Tuning a minibinder against the Obg domain

The starting design was a helical minibinder of 69 residues, set against a site made mostly of loops on the Obg domain of the GTPase Obg from Picosynechococcus sp. Every structure and outcome described here was computed, not measured.

Target sequence: MQFIDHAEIEVIAGKGGDGIVAFRREKYVPAGGPAGGNGGWGGSVIFRAEENLQTLLDFRYARTFKAQDGERGGPNNCTGASGEDLIVDVPCGTVIYDRETDEEIGDLVFHGQIFCVAKGGKGGLGNKHFLSNKNRAPEYALPGLEGEIKQLRLELKLL

Starting design: MELFEDTVEGRERARDDVAAILEEAEETGDARRLREKFRRLAKRFVNKKALREQEAIVERAARQIDREQ

Folding the sequences together gives this model.
């Protein structure tokens, strides 16, 4: 097995889901109050130290890691599901650098140690959020936010 | 003047500030003040796509408030 101690990868956290505009619909009632739910959080990309990994070889073949986007809010005040985090196993002793800033951003030493390398985006706000005494039927919502995208350099310490 | 950086943190601050002026306008019913406050926030946006998106939402809210006086 070839030993690789250096890799360059891209990690892409998920976008937050949009909040929506929706109104309650009840049988035989012409108009209902706001019911648009918030969007879910986008999933984060998380590194986890794994003692049974001893090389960065897998990162020669898989170079882009994308976590799931959050879902849009739903009717009936339904918050959209948050996107699943993406867990990427790395060897114990992996140091993480941001390639754009050239800064060390993480150091995974012990088995089971985790580090979030890219944070998912916050979900949007549905029209229900804006209900008030003076605005009983808000017709607007806020979109979800983009998550982090990072270009990373991984280095495996052997000492 | 503190700009909204095109980072996760900057985007969150911008969204929170826009939500706050919308919430204030809902409490006061004052669309003119909403537009004025957003005009000041708008100068802090670096990302033009984000600015246009928020501007459309704020204007939609302001028109609704005017309609419901």

Helix 1 of the binder ran from V8, beside target G147 and E148, to T28, at target K134. Along the way, binder R15 lay against target L125, L142 and L145, and binder L22 against target F130 and Y140. Helix 3 brought I57 and A61 onto the same tyrosine, while its R67 formed a salt bridge with target E139. Each variant was made from the best design so far, called the baseline, and compared with it.

1. E12D scored below the starting design. Binder E12 had rested against target L145, whereas the aspartate only grazed L145 and K122. Being a carbon shorter, it probably offered the leucine too little nonpolar surface.

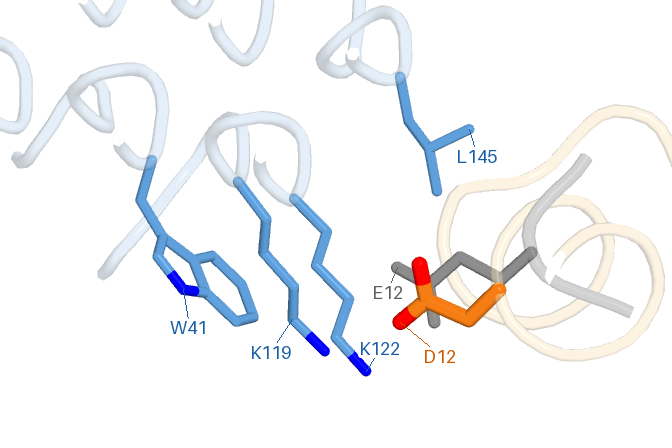
E12D is shown with the old side chain in gray, the new one in orange, and target W41, K119, K122 and L145 in blue. In every panel, a dashed line is a polar contact in that particular model; the text counts only contacts that most of the models share.

2. D16E/Q64W was a large predicted loss, and the binder could not be placed reliably. Binder D16 had hardly met target K122, but Q64 had hydrogen-bonded to target N135 and the backbone of A137 and E139. Tryptophan cannot reproduce an amide's bonding pattern, making Q64W the likelier cause, though neither mutation was tested alone.

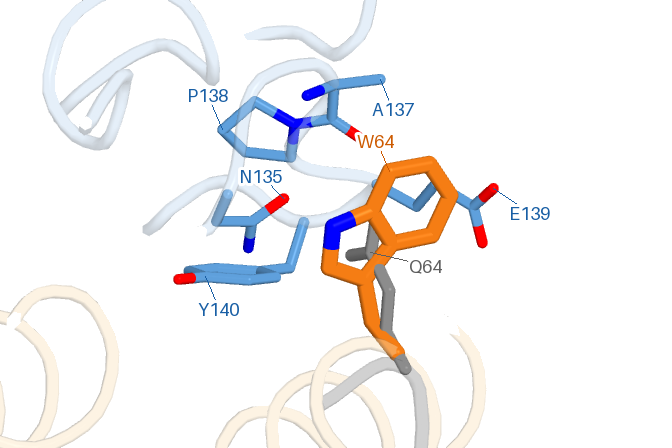
Q64W near target N135, A137, E139 and Y140, with the variant laid onto the earlier design's pose.

3. E26W/T28Q was inferior by the score. Binder E26 had hydrogen-bonded to target Y140 and, through its backbone, S132. The tryptophan lay instead among target K122, L125, L142, P143 and L145, suggesting that the binder had shifted. Position 28 lost its backbone bond to target K134, and binder Q64 its bond to target N135.

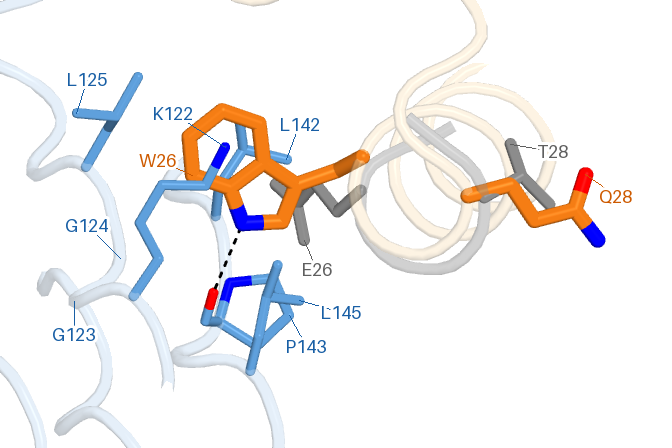
E26W/T28Q with target K122, L125, L142, P143 and L145, the old binder laid onto the new pose.

4. A19S/E26K scored far below the baseline. Its position on the target was uncertain, so only the old contacts offered clues. Binder A19 had skimmed target L125, F130 and L142, a nonpolar setting for a hydroxyl, and lysine could not accept a hydrogen bond from target Y140 as E26 could. Either change may have hurt.

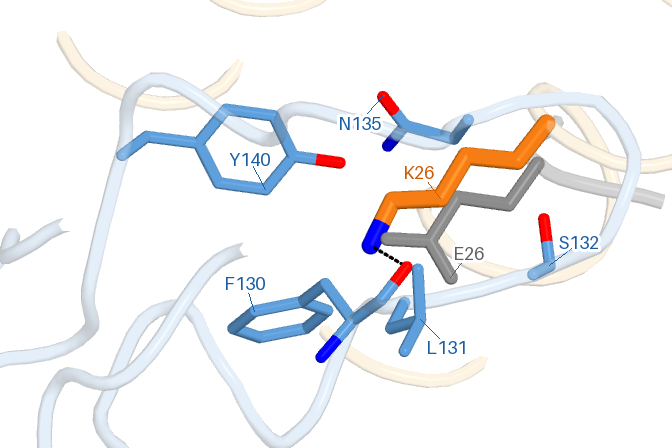
E26K with target F130, S132, N135 and Y140.

5. V8P brought a predicted loss. The valine had touched target G147 and E148, and proline kept only E148, although binder E12 gained a salt bridge to target K122. Proline lacks a backbone NH and may also have disturbed the start of helix 1.

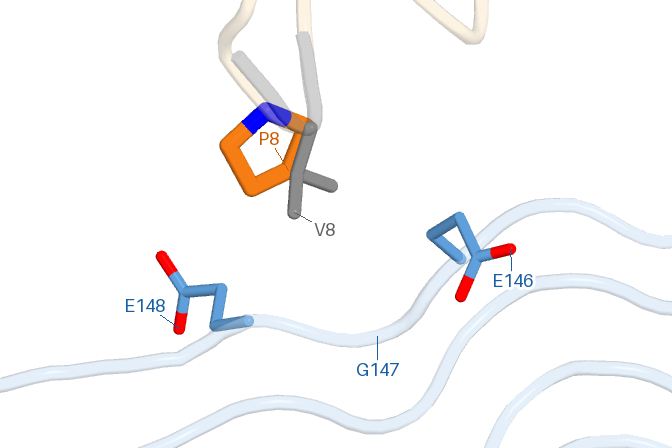
V8P beside target E146, G147 and E148.

6. E12I/E36R scored above the starting design and became the baseline. Where glutamate had met target L145, I12 leaned on target K122, whose long carbon chain can suit a nonpolar neighbor. Binder E9 gained a salt bridge to target K119, and binder R60 settled against target Y140. Position 36, on helix 2, made no lasting target contact before or after, so E12I was the more plausible contributor, though it was not isolated.

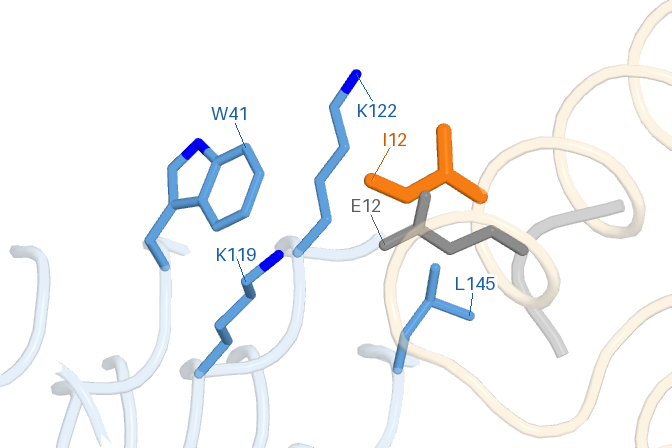
E12I with target W41, K119, K122 and L145.

7. E27R/R60W was far inferior to the new baseline by the score. Binder position 27 stayed at the fringe of target S132 and K134. W60 kept the contact with target Y140 and bonded to the backbone of E139, but binder T28 lost its backbone bond to target K134. With other contacts gained as well, the size of the loss was unexplained.

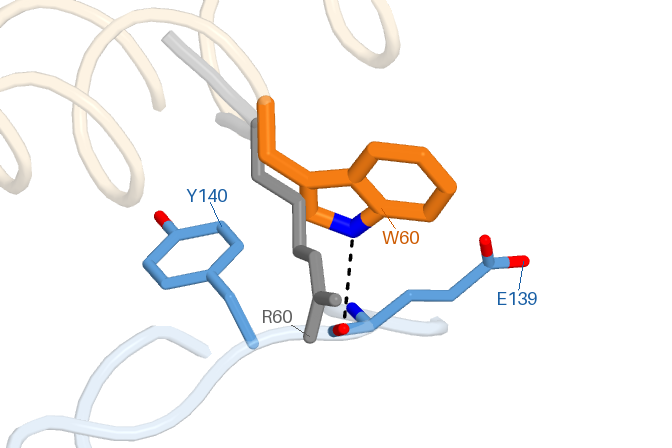
R60W beside target E139 and Y140.

8. I57L produced a large predicted loss. Isoleucine had covered target Y140, L142 and P143, and leucine no longer reached Y140. Binder E9 also came near the like charge of target E148. Since these side chains differ only in branching, the fit against the tyrosine probably depended on shape as well as hydrophobicity.

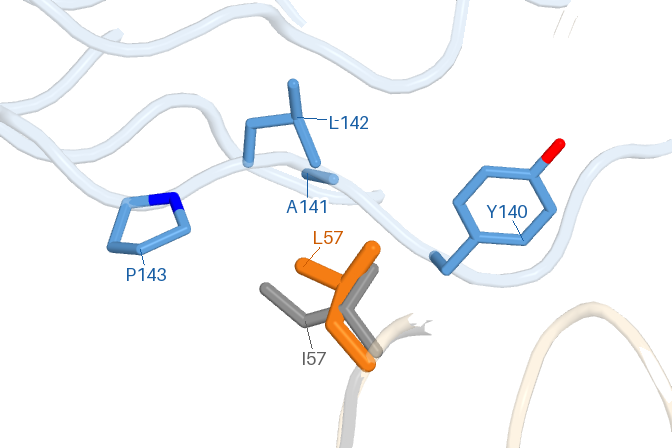
I57L with target Y140, A141, L142 and P143.

9. E9Q/Q64L scored far below the baseline and gave no dependable model of the complex. Binder E9 had formed a salt bridge with target K119, which requires a charge, and Q64 had bonded to target N135, A137 and E139, which requires a polar group. Removing either could have contributed.

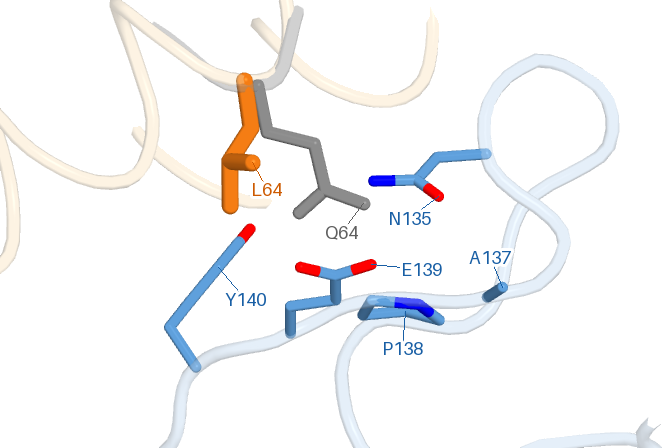
Q64L with target N135, A137, P138 and E139.

10. R15M/K49I was a large predicted loss. Methionine kept contact with target L142 and L145 but lacked the arginine's contact with L125 and its hydrogen bond to the G123 backbone. Binder position 49 gave up a salt bridge to target E146, and binder R60 left target Y140. A new bridge from binder D16 to target K122 apparently did not compensate.

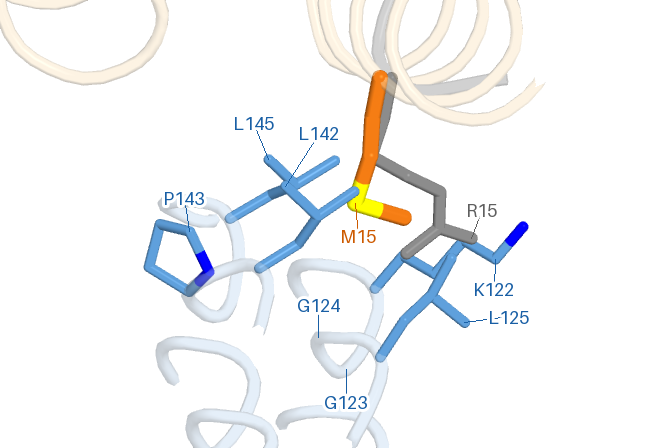
R15M among target K122, G123, L125, L142 and L145.

11. By the score, R15L/E53V was far inferior. Leucine likewise missed target G123 and L125, while V53 sat more closely on target P143 than glutamate had. Binder D16 again paired with target K122, and binder T28 lost its bond to target K134. Both R15 replacements had companion mutations, but together they suggested that arginine's bond to the target backbone outweighed repulsion from K122.

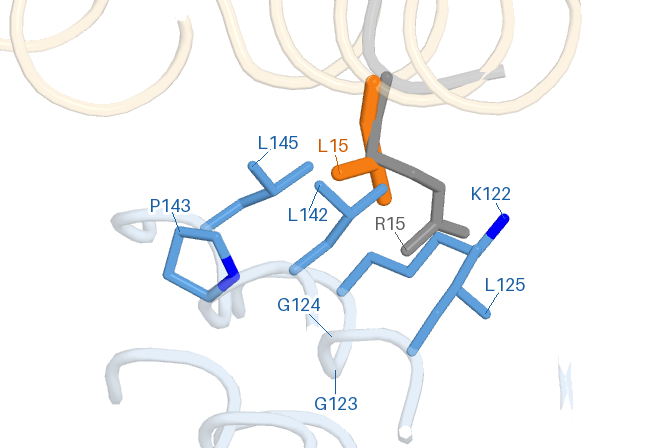
R15L among target K122, G123, L125, L142 and L145.

12. E26Q/A61M scored far below the baseline, with no trustworthy placement. Both original residues had met target Y140, E26 with a hydrogen bond and A61 with its small side chain. Methionine may have crowded the ring, or glutamine may have weakened the bonds to target Y140 and N135.

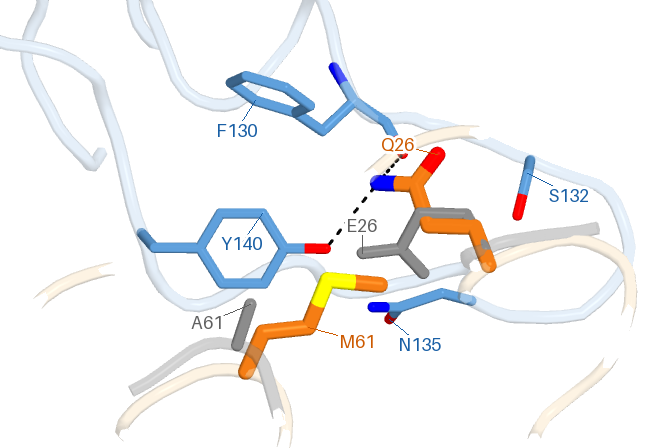
E26Q/A61M with target F130, S132, N135 and Y140.

13. E53F led to a large predicted loss and left the binding mode unresolved. The glutamate had only brushed target P143, so its contacts did not explain the result. A rigid ring may have been too bulky there.

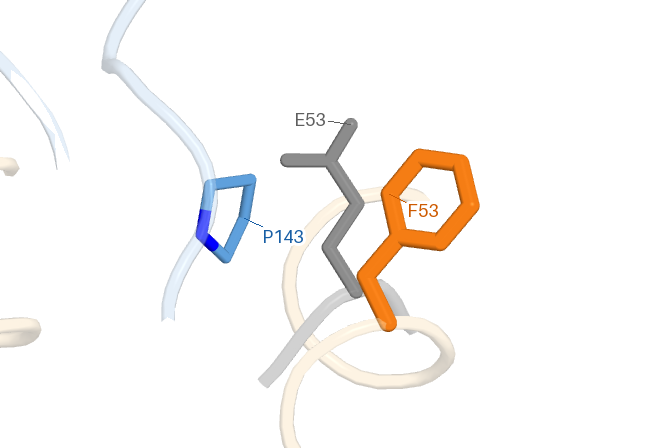
E53F beside target P143.

14. A19Y/R67N was far inferior by the score, and no convincing complex emerged. Tyrosine may have overfilled the space between binder position 19 and target L125, F130 and L142. Asparagine, short and neutral, also could not replace the salt bridge from R67 to target E139.

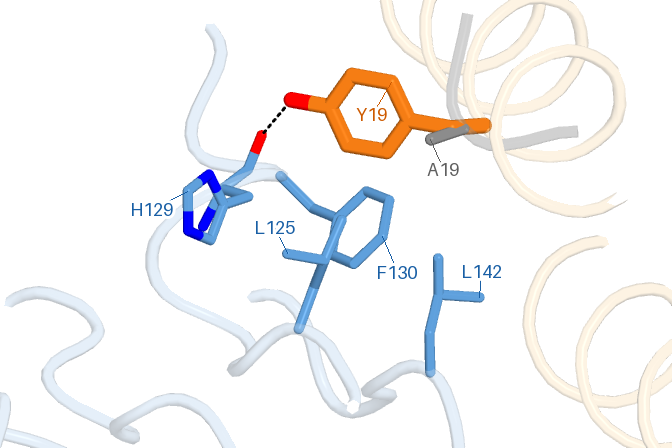
A19Y with target L125, H129, F130 and L142.

15. I57L/A61N gave a large predicted loss, with the binder's placement in doubt. Both mutations altered nonpolar residues that had rested on target Y140. I57L had already been costly alone, so any added harm from the polar asparagine was unclear.

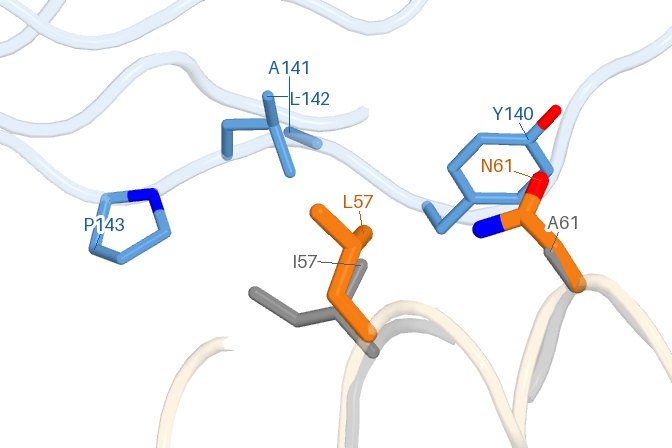
I57L/A61N near target Y140, L142 and P143, with the variant laid onto the earlier design's pose.

16. E27D scored about level with the baseline and was not kept. Both acids made only glancing contact with target S132 and K134, so shortening the side chain while keeping its charge probably changed little.

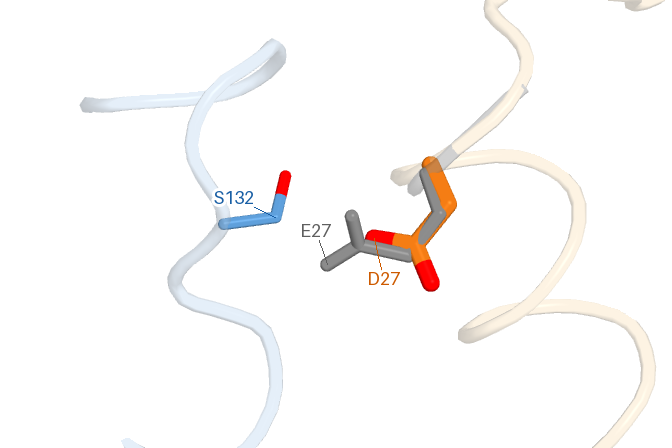
E27D beside target S132.

17. E68Q was a predicted gain and joined E12I/E36R in the baseline. The glutamate had scarcely reached target K134 and N135, whereas glutamine hydrogen-bonded to N135. An amide can both donate and accept, which may have suited the asparagine better. On helix 1, A19 also closed onto target F130, and E23 onto target H129.

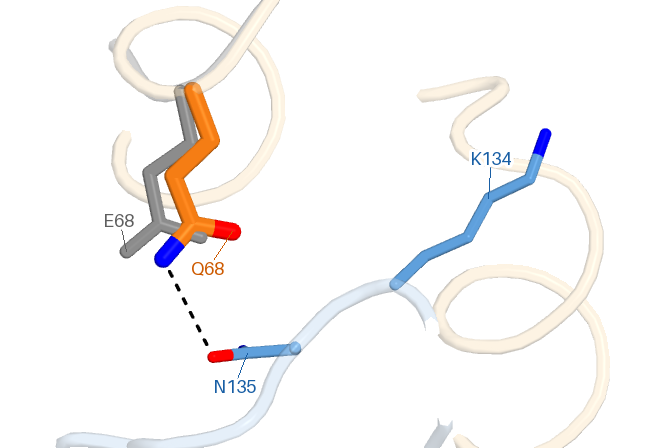
E68Q with target K134 and N135.

18. E23A/Q54Y was superior by the score and was carried forward. Binder E23 had hydrogen-bonded to target H129 and lain against F130, while alanine only grazed F130. Y54, like the glutamine before it, lightly touched target L142 and P143, and now L145 too. Binder I57 and Q64 lost contact with target P143 and P138, respectively. These contacts did not explain the gain, and neither mutation could be credited alone.

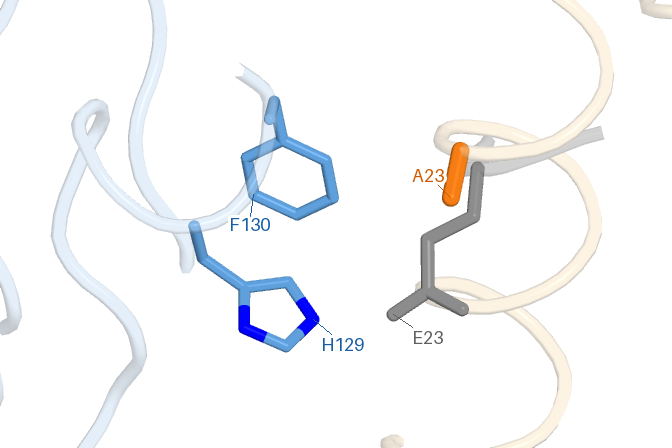
E23A beside target H129 and F130.

The best design overall carried E12I/E23A/E36R/Q54Y/E68Q. It scored far above the starting design, and its interface was predicted with confidence.

Final design: MELFEDTVEGRIRARDDVAAILAEAEETGDARRLRRKFRRLAKRFVNKKALREYEAIVERAARQIDRQQ

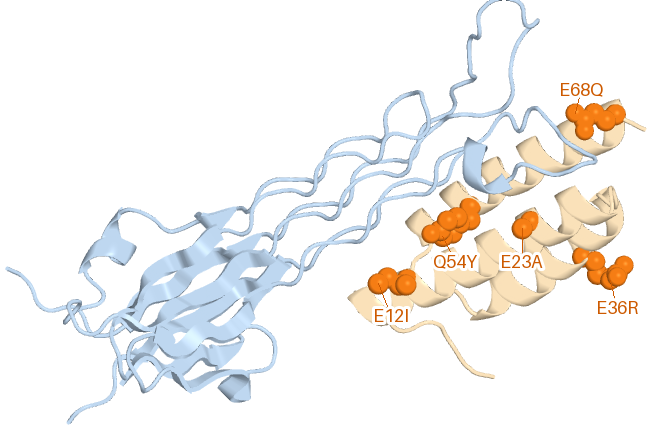
The whole final complex, with the target in pale blue, the binder in pale orange and the side chains that differ from the start as orange spheres.

The predictions favored a binder that surrounded target Y140 with closely fitted side chains: leucine at 22, glutamate at 26, isoleucine at 57 and alanine at 61. The clearest evidence was at 57, where even leucine was a large predicted loss. They also favored polar groups able to bond to the target's loops, with arginine at 15 for the backbone of target G123, glutamines at 64 and 68 for target N135, and salt bridges from binder E9 and R67 to target K119 and E139. Much of that support came from paired mutations.

At the edges, the preferred design had a nonpolar isoleucine at 12 against target K122 and L145, small alanines at 19 and 23 facing target F130, and tyrosine at 54, while either acid served at 27. The predictions argued against proline at 8, aspartate at 12 and phenylalanine at 53 and, less directly, against trading the hydrogen-bonding side chains at 15, 26 and 64 for hydrophobic ones.